Student: Which surface of the target does this binder cover? The target is a HAD family hydrolase, and the binder is a nanobody whose residues are numbered straight along the chain, not by an antibody scheme.
Target sequence: MTYKTVLFDMDGTLLDSLSDMHDAVNHILAENGWEARSREEIRAFVGNGARKLMERAIPETLAPQRFEAVLADYKDWYQAHNCVKTQPYPGISHVLAELEARGVKTAVVSNKPEATTKALAARFFPGMLALGQREGVEPKPSPALVTQALAELGADAAEAVYVGDSEVDVATAWNAGLPMIGVSWGFRGREGLAEAGAEVIVDTAGELLERLLEA
Starting design: EVQLVESGGGLVRAGGSLRLSCAASLRLDEDTYIRMGWFRQDPGKEREFVAAINQKGNRTSYPDSVKGRFTISKDNARNAVYLQMNNLKPEDTAVYYCAVFFFPFKDGSYSHYWGQGTQVTVSS

Tutor: It covers a patch built from helices and the loops beside them. Trp174 and Asn175 sit near the middle, with Val168, Val170 and Ala171 on the same side. Pro141, Ser142 and Pro143 form one edge, and Gly177 to Pro179 another. The stretch from Ala194 to Glu199 adds small residues and two acids, Glu195 and Glu199. Arg190, Lys52 and Arg56 bring positive charge. So the patch is partly greasy, partly charged, and rich in exposed backbone. One caution: every structure and every verdict on binding here is computed by a model, and none is measured.

Student: Start with Arg59→Ser + Phe101→Trp + Tyr110→Arg, one replacement in CDR2 and two in CDR3. How would you characterise the binding outcome?

Tutor: Strongly impaired binding is the prediction, so the starting design stays the best design so far. There, Arg59 lies against the target's Trp174 and Gly177 and hydrogen-bonds to the backbone of Leu178. Phe101 covers Ala196 and Gly197, while Tyr110 touches Glu167 and Ala196 and hydrogen-bonds to Ala196's backbone. The variant's placement is too uncertain to read new contacts. Ser is probably too small to replace what Arg59 does, but the three replacements can't be separated.

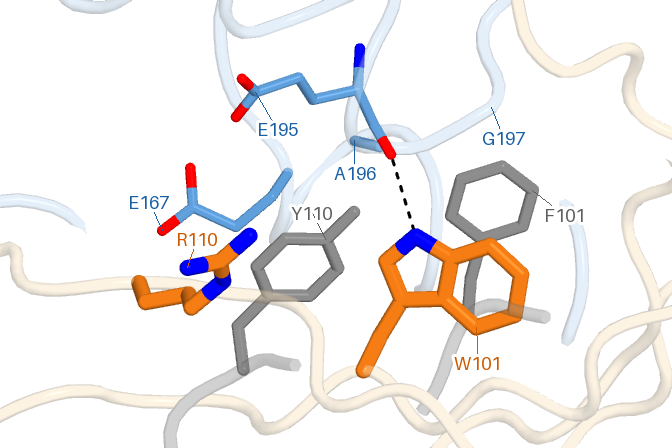
Close-up of Phe101→Trp and Tyr110→Arg near the target's Glu167, Glu195, Ala196 and Gly197, with the old side chains gray, the new ones orange and the target's residues blue. Each close-up shows one of several predicted models, with close polar atoms joined by dashes; some don't hold up in repeat predictions, and the text doesn't count them.

Student: Could Tyr33→Glu + Asn54→Leu + Phe103→Tyr, with one replacement in each CDR, cost the binder some of its grip?

Tutor: Yes, the grip is predicted to loosen a great deal, and the starting design remains the reference. In it, Tyr33 rests on the target's Asn175, Asn54 on Trp174, and Phe103 on Pro141, Glu167, Val168 and Ala171. The model doesn't settle on a reliable position for the variant. One possible factor is that Tyr103 brings a polar hydroxyl to a mostly nonpolar pocket, though nothing here isolates it.

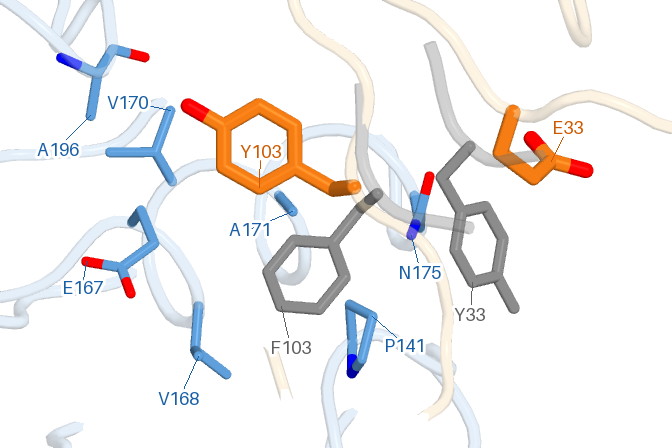
Close-up of Tyr33→Glu and Phe103→Tyr, the variant laid onto the earlier design's pose, near the target's Pro141, Glu167, Val168, Ala171 and Asn175.

Student: Next is Tyr33→Phe + Arg35→Leu + Gly108→Arg: two replacements in CDR1 and one in CDR3. How does it compare with the best design so far?

Tutor: It probably underperforms by a wide margin, so nothing is carried forward. The original Arg35 contacts the target's Trp174, hydrogen-bonds to the backbone of Ala196 and Gly197, and forms a salt bridge with Glu199. Leu cannot make that salt bridge, which may contribute. Tyr33 meets Asn175, and Gly108 only grazes Asn48 and Arg56. With the variant's pose unresolved, the blame can't be divided.

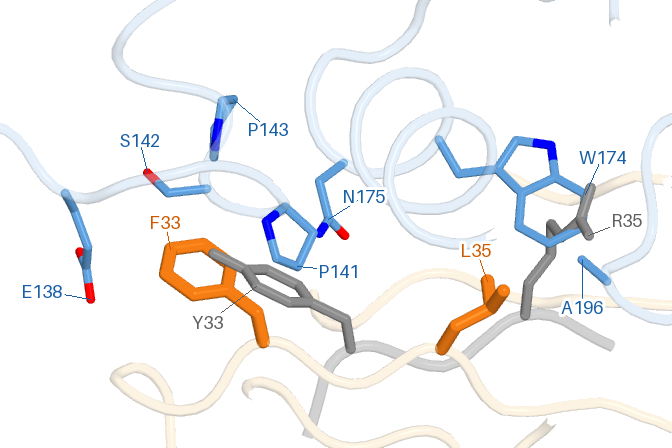
Close-up of Tyr33→Phe and Arg35→Leu near the target's Pro141, Pro143, Trp174, Asn175 and Ala196.

Student: Following Arg35→Phe + Tyr110→Phe + His112→Lys, how does the binder compare in its binding to the target? The first is in CDR1, the others in CDR3.

Tutor: It is predicted to bind far worse, and the starting design keeps its place. Before the change, Arg35 has its salt bridge with the target's Glu199 and its hydrogen bonds to backbone, Tyr110 has a hydrogen bond to Ala196's backbone, and His112 has one to Glu195. No trustworthy arrangement emerges for the variant. The contacts therefore don't show which replacement does the harm.

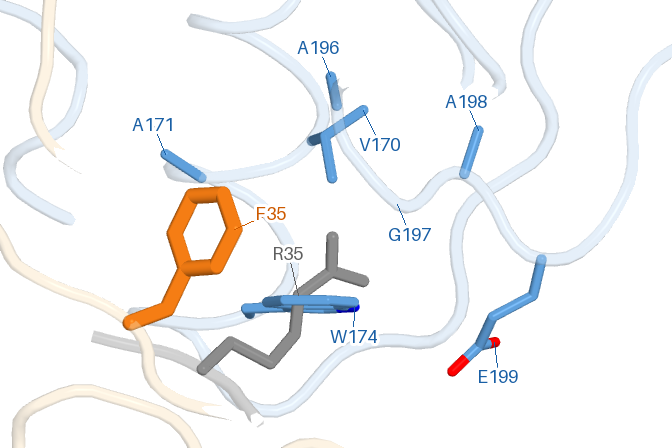
Close-up of Arg35→Phe near the target's Val170, Trp174, Ala196, Gly197 and Glu199.

Student: Now a single replacement in CDR1, Tyr33→Arg. How would you characterise its outcome?

Tutor: Impaired binding is the prediction, a plain loss but not an extreme one. The starting design is still the best design so far. Its Tyr33 lies against the target's Asn175, a neutral residue. Arg puts a positive charge there with no evident acidic partner, which is a reasonable inference for the loss. The variant's own contacts are too uncertain to confirm it.

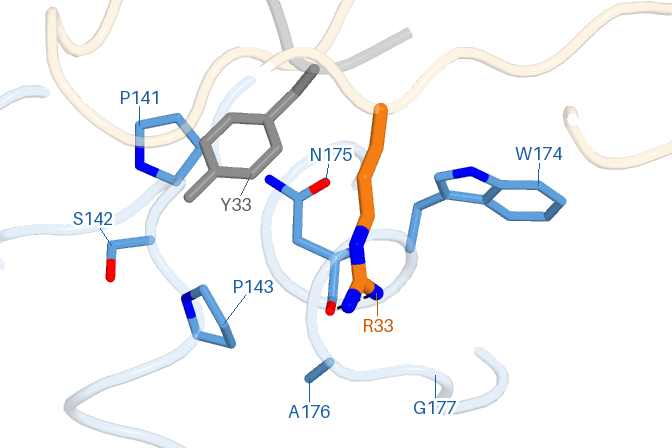
Close-up of Tyr33→Arg near the target's Pro141, Pro143, Trp174, Asn175 and Gly177.

Student: Could a different replacement at that position, Tyr33→Ser, cost the binder some of its grip?

Tutor: No, the grip is predicted to tighten, and this variant becomes the best design so far. Ser33 has no lasting contact with the target, so the contact with Asn175 is gone. Elsewhere, Arg59 gains a hydrogen bond to the backbone of Trp174, and Trp114 gains one to the backbone of Glu195. Those additions may outweigh the lost contact, but why they follow from a small polar residue at 33 isn't clear.

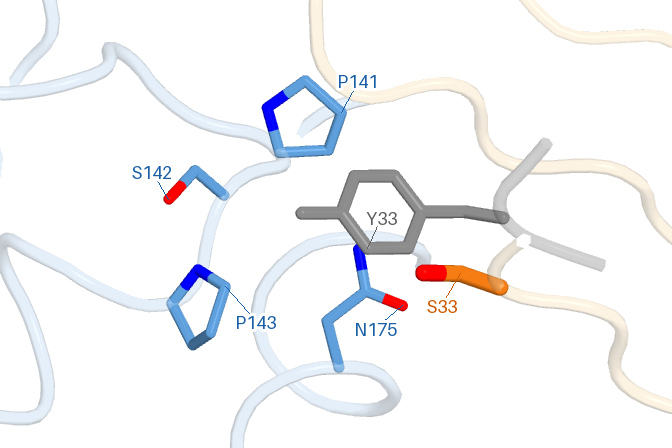
Close-up of Tyr33→Ser near the target's Pro141, Ser142, Pro143 and Asn175.

Student: Starting from the Ser33 design, evaluate Asp29→Ser + Ser33→Tyr + Asn54→Lys. The first two are in CDR1, and the second restores the original Tyr.

Tutor: It probably falls far short of the best design so far, so Ser33 stays. In that design neither Asp29 nor Ser33 holds a steady contact with the target, while Asn54 lies on Trp174. That makes Asn54→Lys, which adds a positive charge at the interface, a natural suspect. It is only a suspect, because three replacements arrive together and the model is unsure where the variant sits.

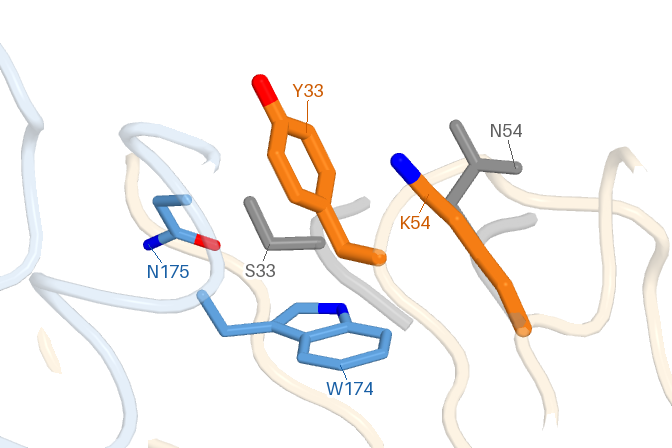
Close-up of Ser33→Tyr and Asn54→Lys near the target's Trp174 and Asn175.

Student: Following Arg59→Phe alone, in CDR2, how does the binder compare with the Ser33 design?

Tutor: It is predicted to bind worse, by a plain margin, and Arg59 is kept. Phe59 still covers the target's Trp174 and Gly177, but the hydrogen bond from Arg59 to Trp174's backbone disappears. Tyr110 gains a hydrogen bond to Ala196's backbone, while Phe105 loses its contact with Pro143. The likely reason is that Phe supplies the nonpolar contact but has no polar group to replace Arg's hydrogen bond.

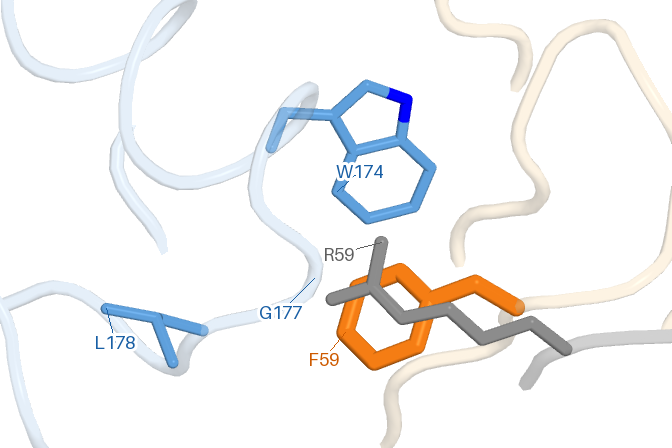
Close-up of Arg59→Phe near the target's Trp174, Gly177 and Leu178.

Student: What about Asn54→Lys on its own in CDR2, again on the Ser33 design? Characterise the outcome.

Tutor: Severely impaired binding is the prediction, so Asn54 remains. Lys54 still touches the target's Trp174, just as Asn54 does, and the only listed loss is a contact between Phe105 and Ser142. Those contacts hardly account for so large a drop. The added positive charge, with no acidic partner in view, may be poorly suited to this spot.

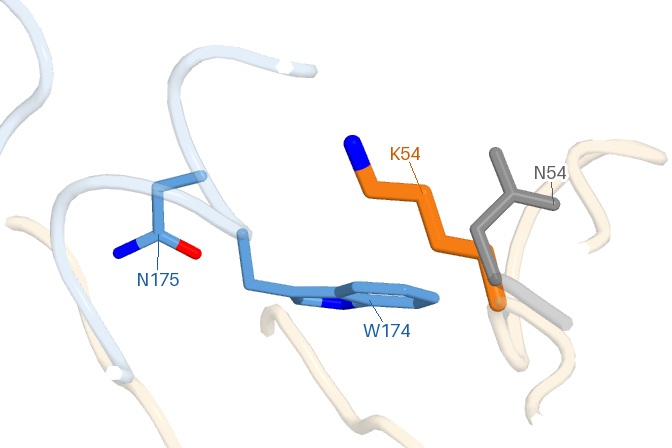
Close-up of Asn54→Lys near the target's Trp174 and Asn175.

Student: Could Ser33→Tyr + Ser109→Glu + Ser111→Tyr cost the Ser33 design some of its grip? This restores Tyr33 in CDR1 and changes two CDR3 residues.

Tutor: No, the grip is predicted to tighten, and all three replacements are carried forward. None of the three positions makes a steady contact with the target, before or after. The gains lie elsewhere: Arg35 hydrogen-bonds to the backbone of Ala196, and His112 to the backbone of Glu195. Phe103 gives up a contact with Trp174. Any benefit therefore looks indirect, and it can't be credited to one replacement.

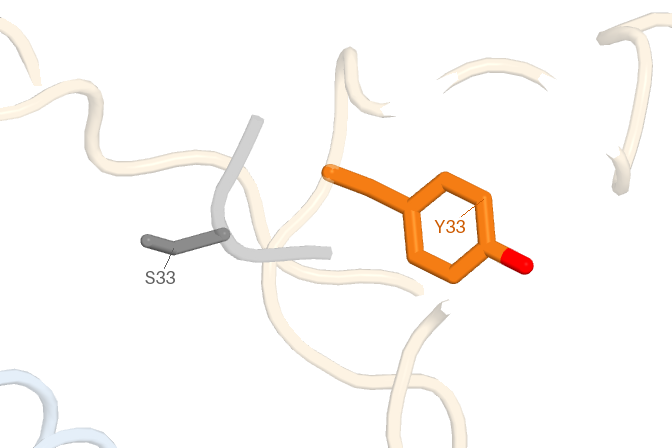
Close-up of Ser33→Tyr, the old binder laid onto the new pose, with no target residue close enough to be drawn.

Student: On this new best design, with Tyr33, Glu109 and Tyr111, evaluate Arg59→Ser alone.

Tutor: It probably underperforms by a large margin, and Arg59 stays. Arg59 covers the target's Trp174 and Gly177 and hydrogen-bonds to Trp174's backbone; Ser59 keeps no steady contact at all. Arg35 also loses its hydrogen bond to Ala196's backbone. The inference is simple: Ser is too small to fill the role of a long, charged side chain here.

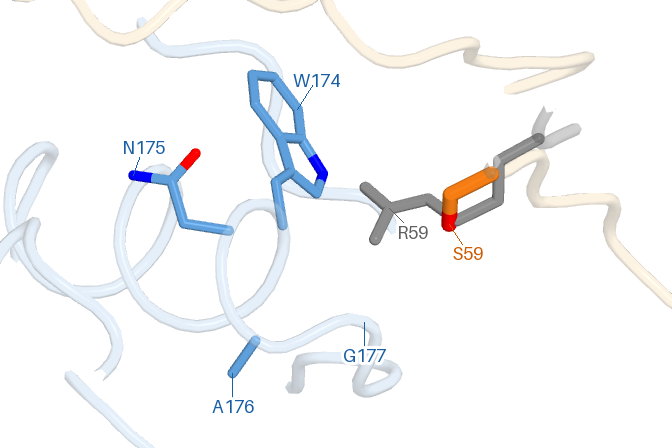
Close-up of Arg59→Ser near the target's Trp174, Asn175, Ala176 and Gly177.

Student: Following Arg59→Phe + Phe101→Trp + His112→Leu, a CDR2 replacement with two in CDR3, how does the binder compare?

Tutor: It is predicted to bind far worse, so the best design so far is unchanged. That design uses Phe101 against the target's Ala196 and Gly197, and His112 against Glu195, with a hydrogen bond to that residue's backbone. Leu112 cannot make such a bond, and Phe59 cannot replace Arg59's, so lost polar contacts may be part of the cause. The variant's pose is too doubtful to apportion it.

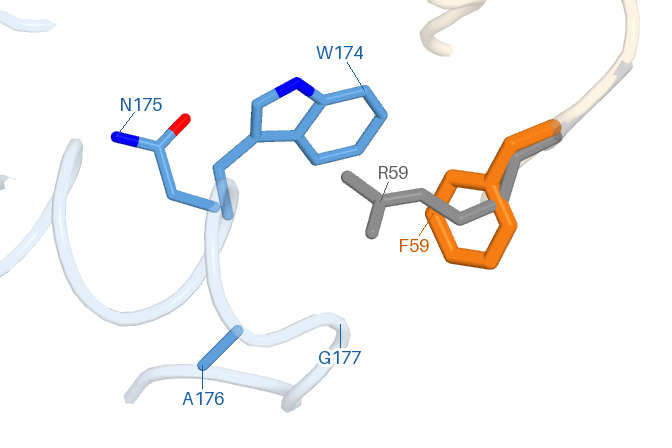
Close-up of Arg59→Phe, the variant laid onto the earlier design's pose, near the target's Trp174, Asn175, Ala176 and Gly177.

Student: Then take Arg59→Phe by itself on this same design. How would you characterise the outcome?

Tutor: Strongly impaired binding is the prediction, and Arg59 is retained. Phe59 lies on the target's Trp174, Gly177 and Leu178, so nonpolar contact is not lacking. What goes is Arg59's hydrogen bond to Trp174's backbone, along with hydrogen bonds from His112 and Trp114 to Glu195. The backbone of Gly108 gains one to Asn48. As on the Ser33 design, the extra nonpolar contact probably doesn't repay the lost polar ones.

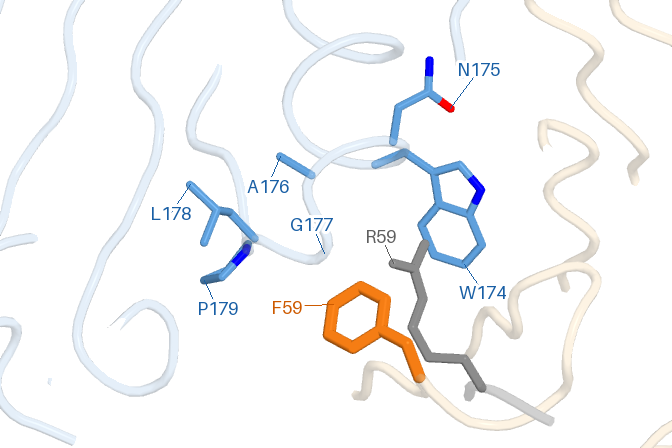
Close-up of Arg59→Phe near the target's Trp174, Gly177, Leu178 and Pro179.

Student: Could Arg35→His, a single CDR1 replacement, cost the binder some of its grip?

Tutor: Yes, the grip is predicted to loosen greatly, and Arg35 stays for now. It touches the target's Trp174 and hydrogen-bonds to the backbone of Ala196 and Gly197. His is shorter and usually carries less positive charge, so it may not reproduce those contacts. Its actual placement can't be read with confidence.

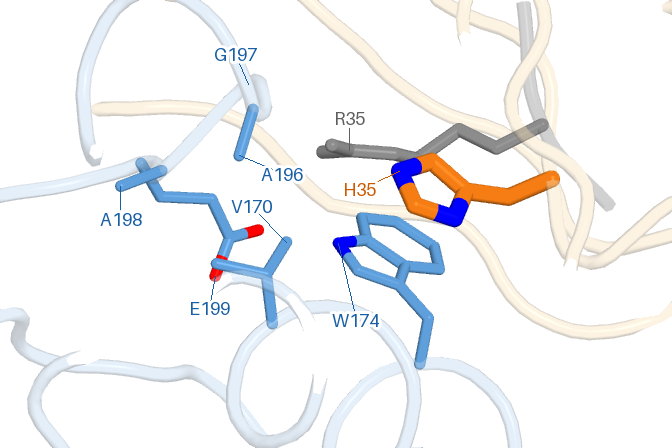
Close-up of Arg35→His near the target's Val170, Trp174, Ala196, Gly197 and Glu199.

Student: Evaluate Arg35→Phe + Lys56→Ala + Tyr110→Phe, with one replacement in each CDR.

Tutor: It probably outperforms the best design so far, and takes its place with all three replacements. Phe35 now rests on the target's Val170, Trp174 and Gly197, in exchange for Arg35's hydrogen bonds. Phe110 keeps Tyr110's contacts with Glu167 and Ala196 but loses the hydrogen bond. Position 56 touches nothing steadily in either form. Ser61 gains contact with Trp174, while Arg59 loses its hydrogen bond to that residue's backbone and His112 its main contacts with Glu195. A large aromatic at 35 plausibly suits the nonpolar surface, yet the gain belongs to the set. The earlier set with Phe35 and Phe110 had Lys112 and a different background, so the two results don't isolate either Phe.

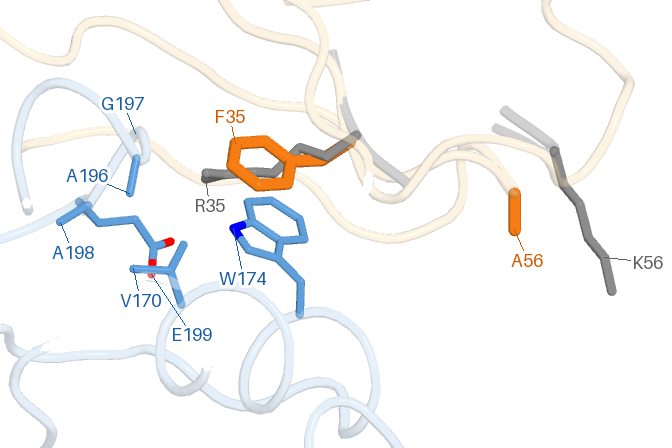
Close-up of Arg35→Phe and Lys56→Ala near the target's Val170, Trp174, Ala196, Gly197 and Glu199.

Student: Following Phe103→Leu + Pro104→Arg + Phe105→Tyr, three neighbours in CDR3, how does the binder compare with this new best design?

Tutor: It is predicted to bind far worse, and the three originals are kept. Phe103 contacts the target's Pro141, Glu167, Val168 and Ala171; Leu103 keeps only Pro141. Phe105 covers Pro141, Ser142, Pro143 and Asn175, but Tyr105 holds none of them steadily. Pro104's light touch on Pro141 also goes, and Phe110's new contact with Ala171 is small compensation. Loss of aromatic, nonpolar cover is the likely cause, though the share of each replacement is unknown.

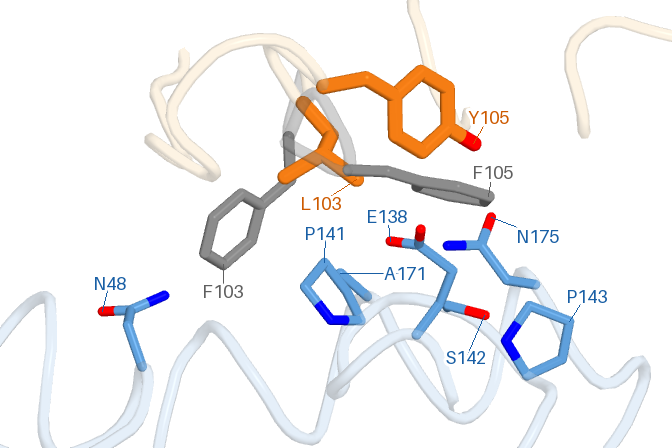
Close-up of Phe103→Leu and Phe105→Tyr near the target's Pro141, Ser142, Pro143, Ala171 and Asn175.

Student: And Arg59→Val + Phe103→Leu + Phe105→Tyr, which pairs a CDR2 replacement with two in CDR3? Characterise the outcome.

Tutor: Strongly impaired binding is the prediction, so the best design so far holds. In it, Arg59 covers the target's Trp174 and Gly177 and hydrogen-bonds to Leu178's backbone, while the two Phe residues cover the surface from Pro141 to Asn175. Val is short and nonpolar, so it can't offer Arg59's hydrogen bond, a probable part of the loss. The variant's pose is not dependable enough to say more.

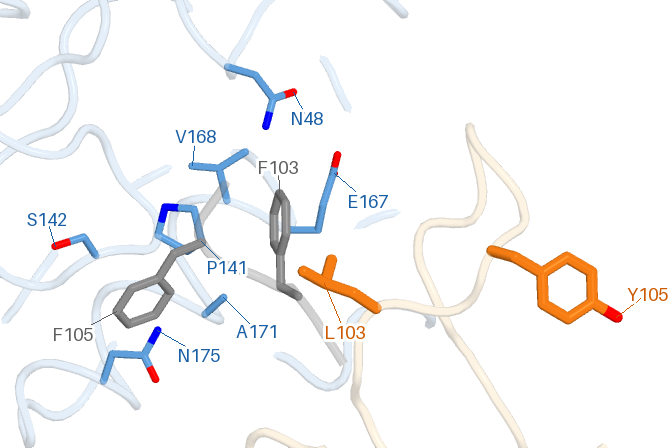
Close-up of Phe103→Leu and Phe105→Tyr, the variant laid onto the earlier design's pose, near the target's Pro141, Ser142, Val168, Ala171 and Asn175.

Student: Could Arg59→Tyr + Phe110→Tyr + His112→Asn cost the binder some of its grip? One is in CDR2 and two are in CDR3.

Tutor: Yes, the grip is predicted to loosen, plainly but not drastically, and none of the three is kept. Tyr59 lies on the target's Trp174, Leu178 and Pro179 but lacks Arg59's hydrogen bond to Leu178's backbone. Tyr110 regains a hydrogen bond to Ala196's backbone, and Asn112 only grazes Glu195, as His112 does. Phe105 loses Pro143 and Asn175. The weaker hold of Arg59's replacement and of Phe105 may outweigh the gain at 110, but the set can't be untangled.

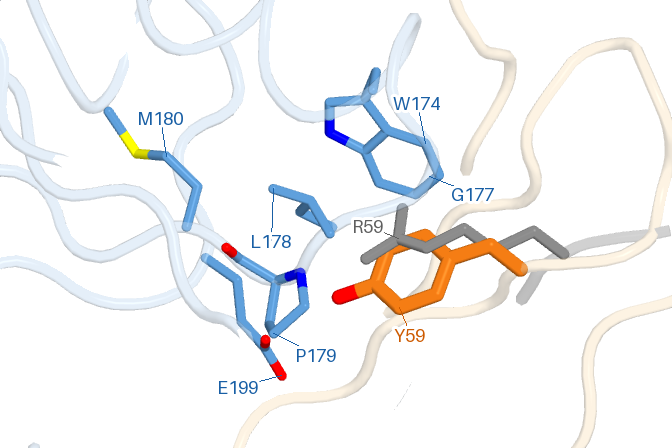
Close-up of Arg59→Tyr near the target's Trp174, Gly177, Leu178 and Pro179.

Student: Which design is the overall best, and how does it differ from the start?

Tutor: It is the one that gains Arg35→Phe + Lys56→Ala + Tyr110→Phe on top of Ser109→Glu + Ser111→Tyr, with Tyr33 back as it began. It is predicted to bind far better than the starting design.
Final design: EVQLVESGGGLVRAGGSLRLSCAASLRLDEDTYIFMGWFRQDPGKEREFVAAINQAGNRTSYPDSVKGRFTISKDNARNAVYLQMNNLKPEDTAVYYCAVFFFPFKDGEFYHYWGQGTQVTVSS

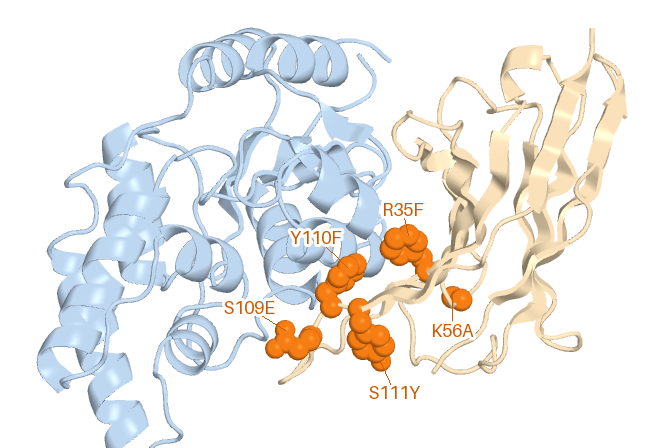
The whole final complex, with the target pale blue, the binder pale orange and the side chains that differ from the start shown as orange spheres.

Student: What, then, does this target want from a binder?

Tutor: The predictions favor a broad nonpolar contact, fixed by a few well-placed polar ones. Arg59 is the clearest case. Phe and Ser each lose when tried alone, and Val and Tyr lose in company, so this position wants a long side chain that can both cover Trp174 and hydrogen-bond to nearby backbone.

In CDR3, Phe103 and Phe105 cover the surface from Pro141 to Ala171 and Asn175, and Phe101 covers Ala196 and Gly197. Keeping all three aromatic and nonpolar is favored, with some doubt, since their replacements are never tested singly. Position 110 appears to accept Phe or Tyr; Arg there appears only in a losing set.

At 35, Phe fits the best design's contacts with Val170, Trp174 and Gly197, but its benefit isn't isolated. His alone is predicted to be poor. At 54, Asn is favored over Lys, and Leu fares badly only in a set. Position 33 tolerates Tyr or Ser depending on the background, while Arg is disfavored and Glu is doubtful.

Charge pays where it has a partner. In the final model, Glu109 pairs with the target's Arg56, and the framework's Glu46, never varied, pairs with Arg190. What to avoid is added positive charge at 33 or 54, a small or purely nonpolar residue at 59, and trimming the aromatic cover of CDR3.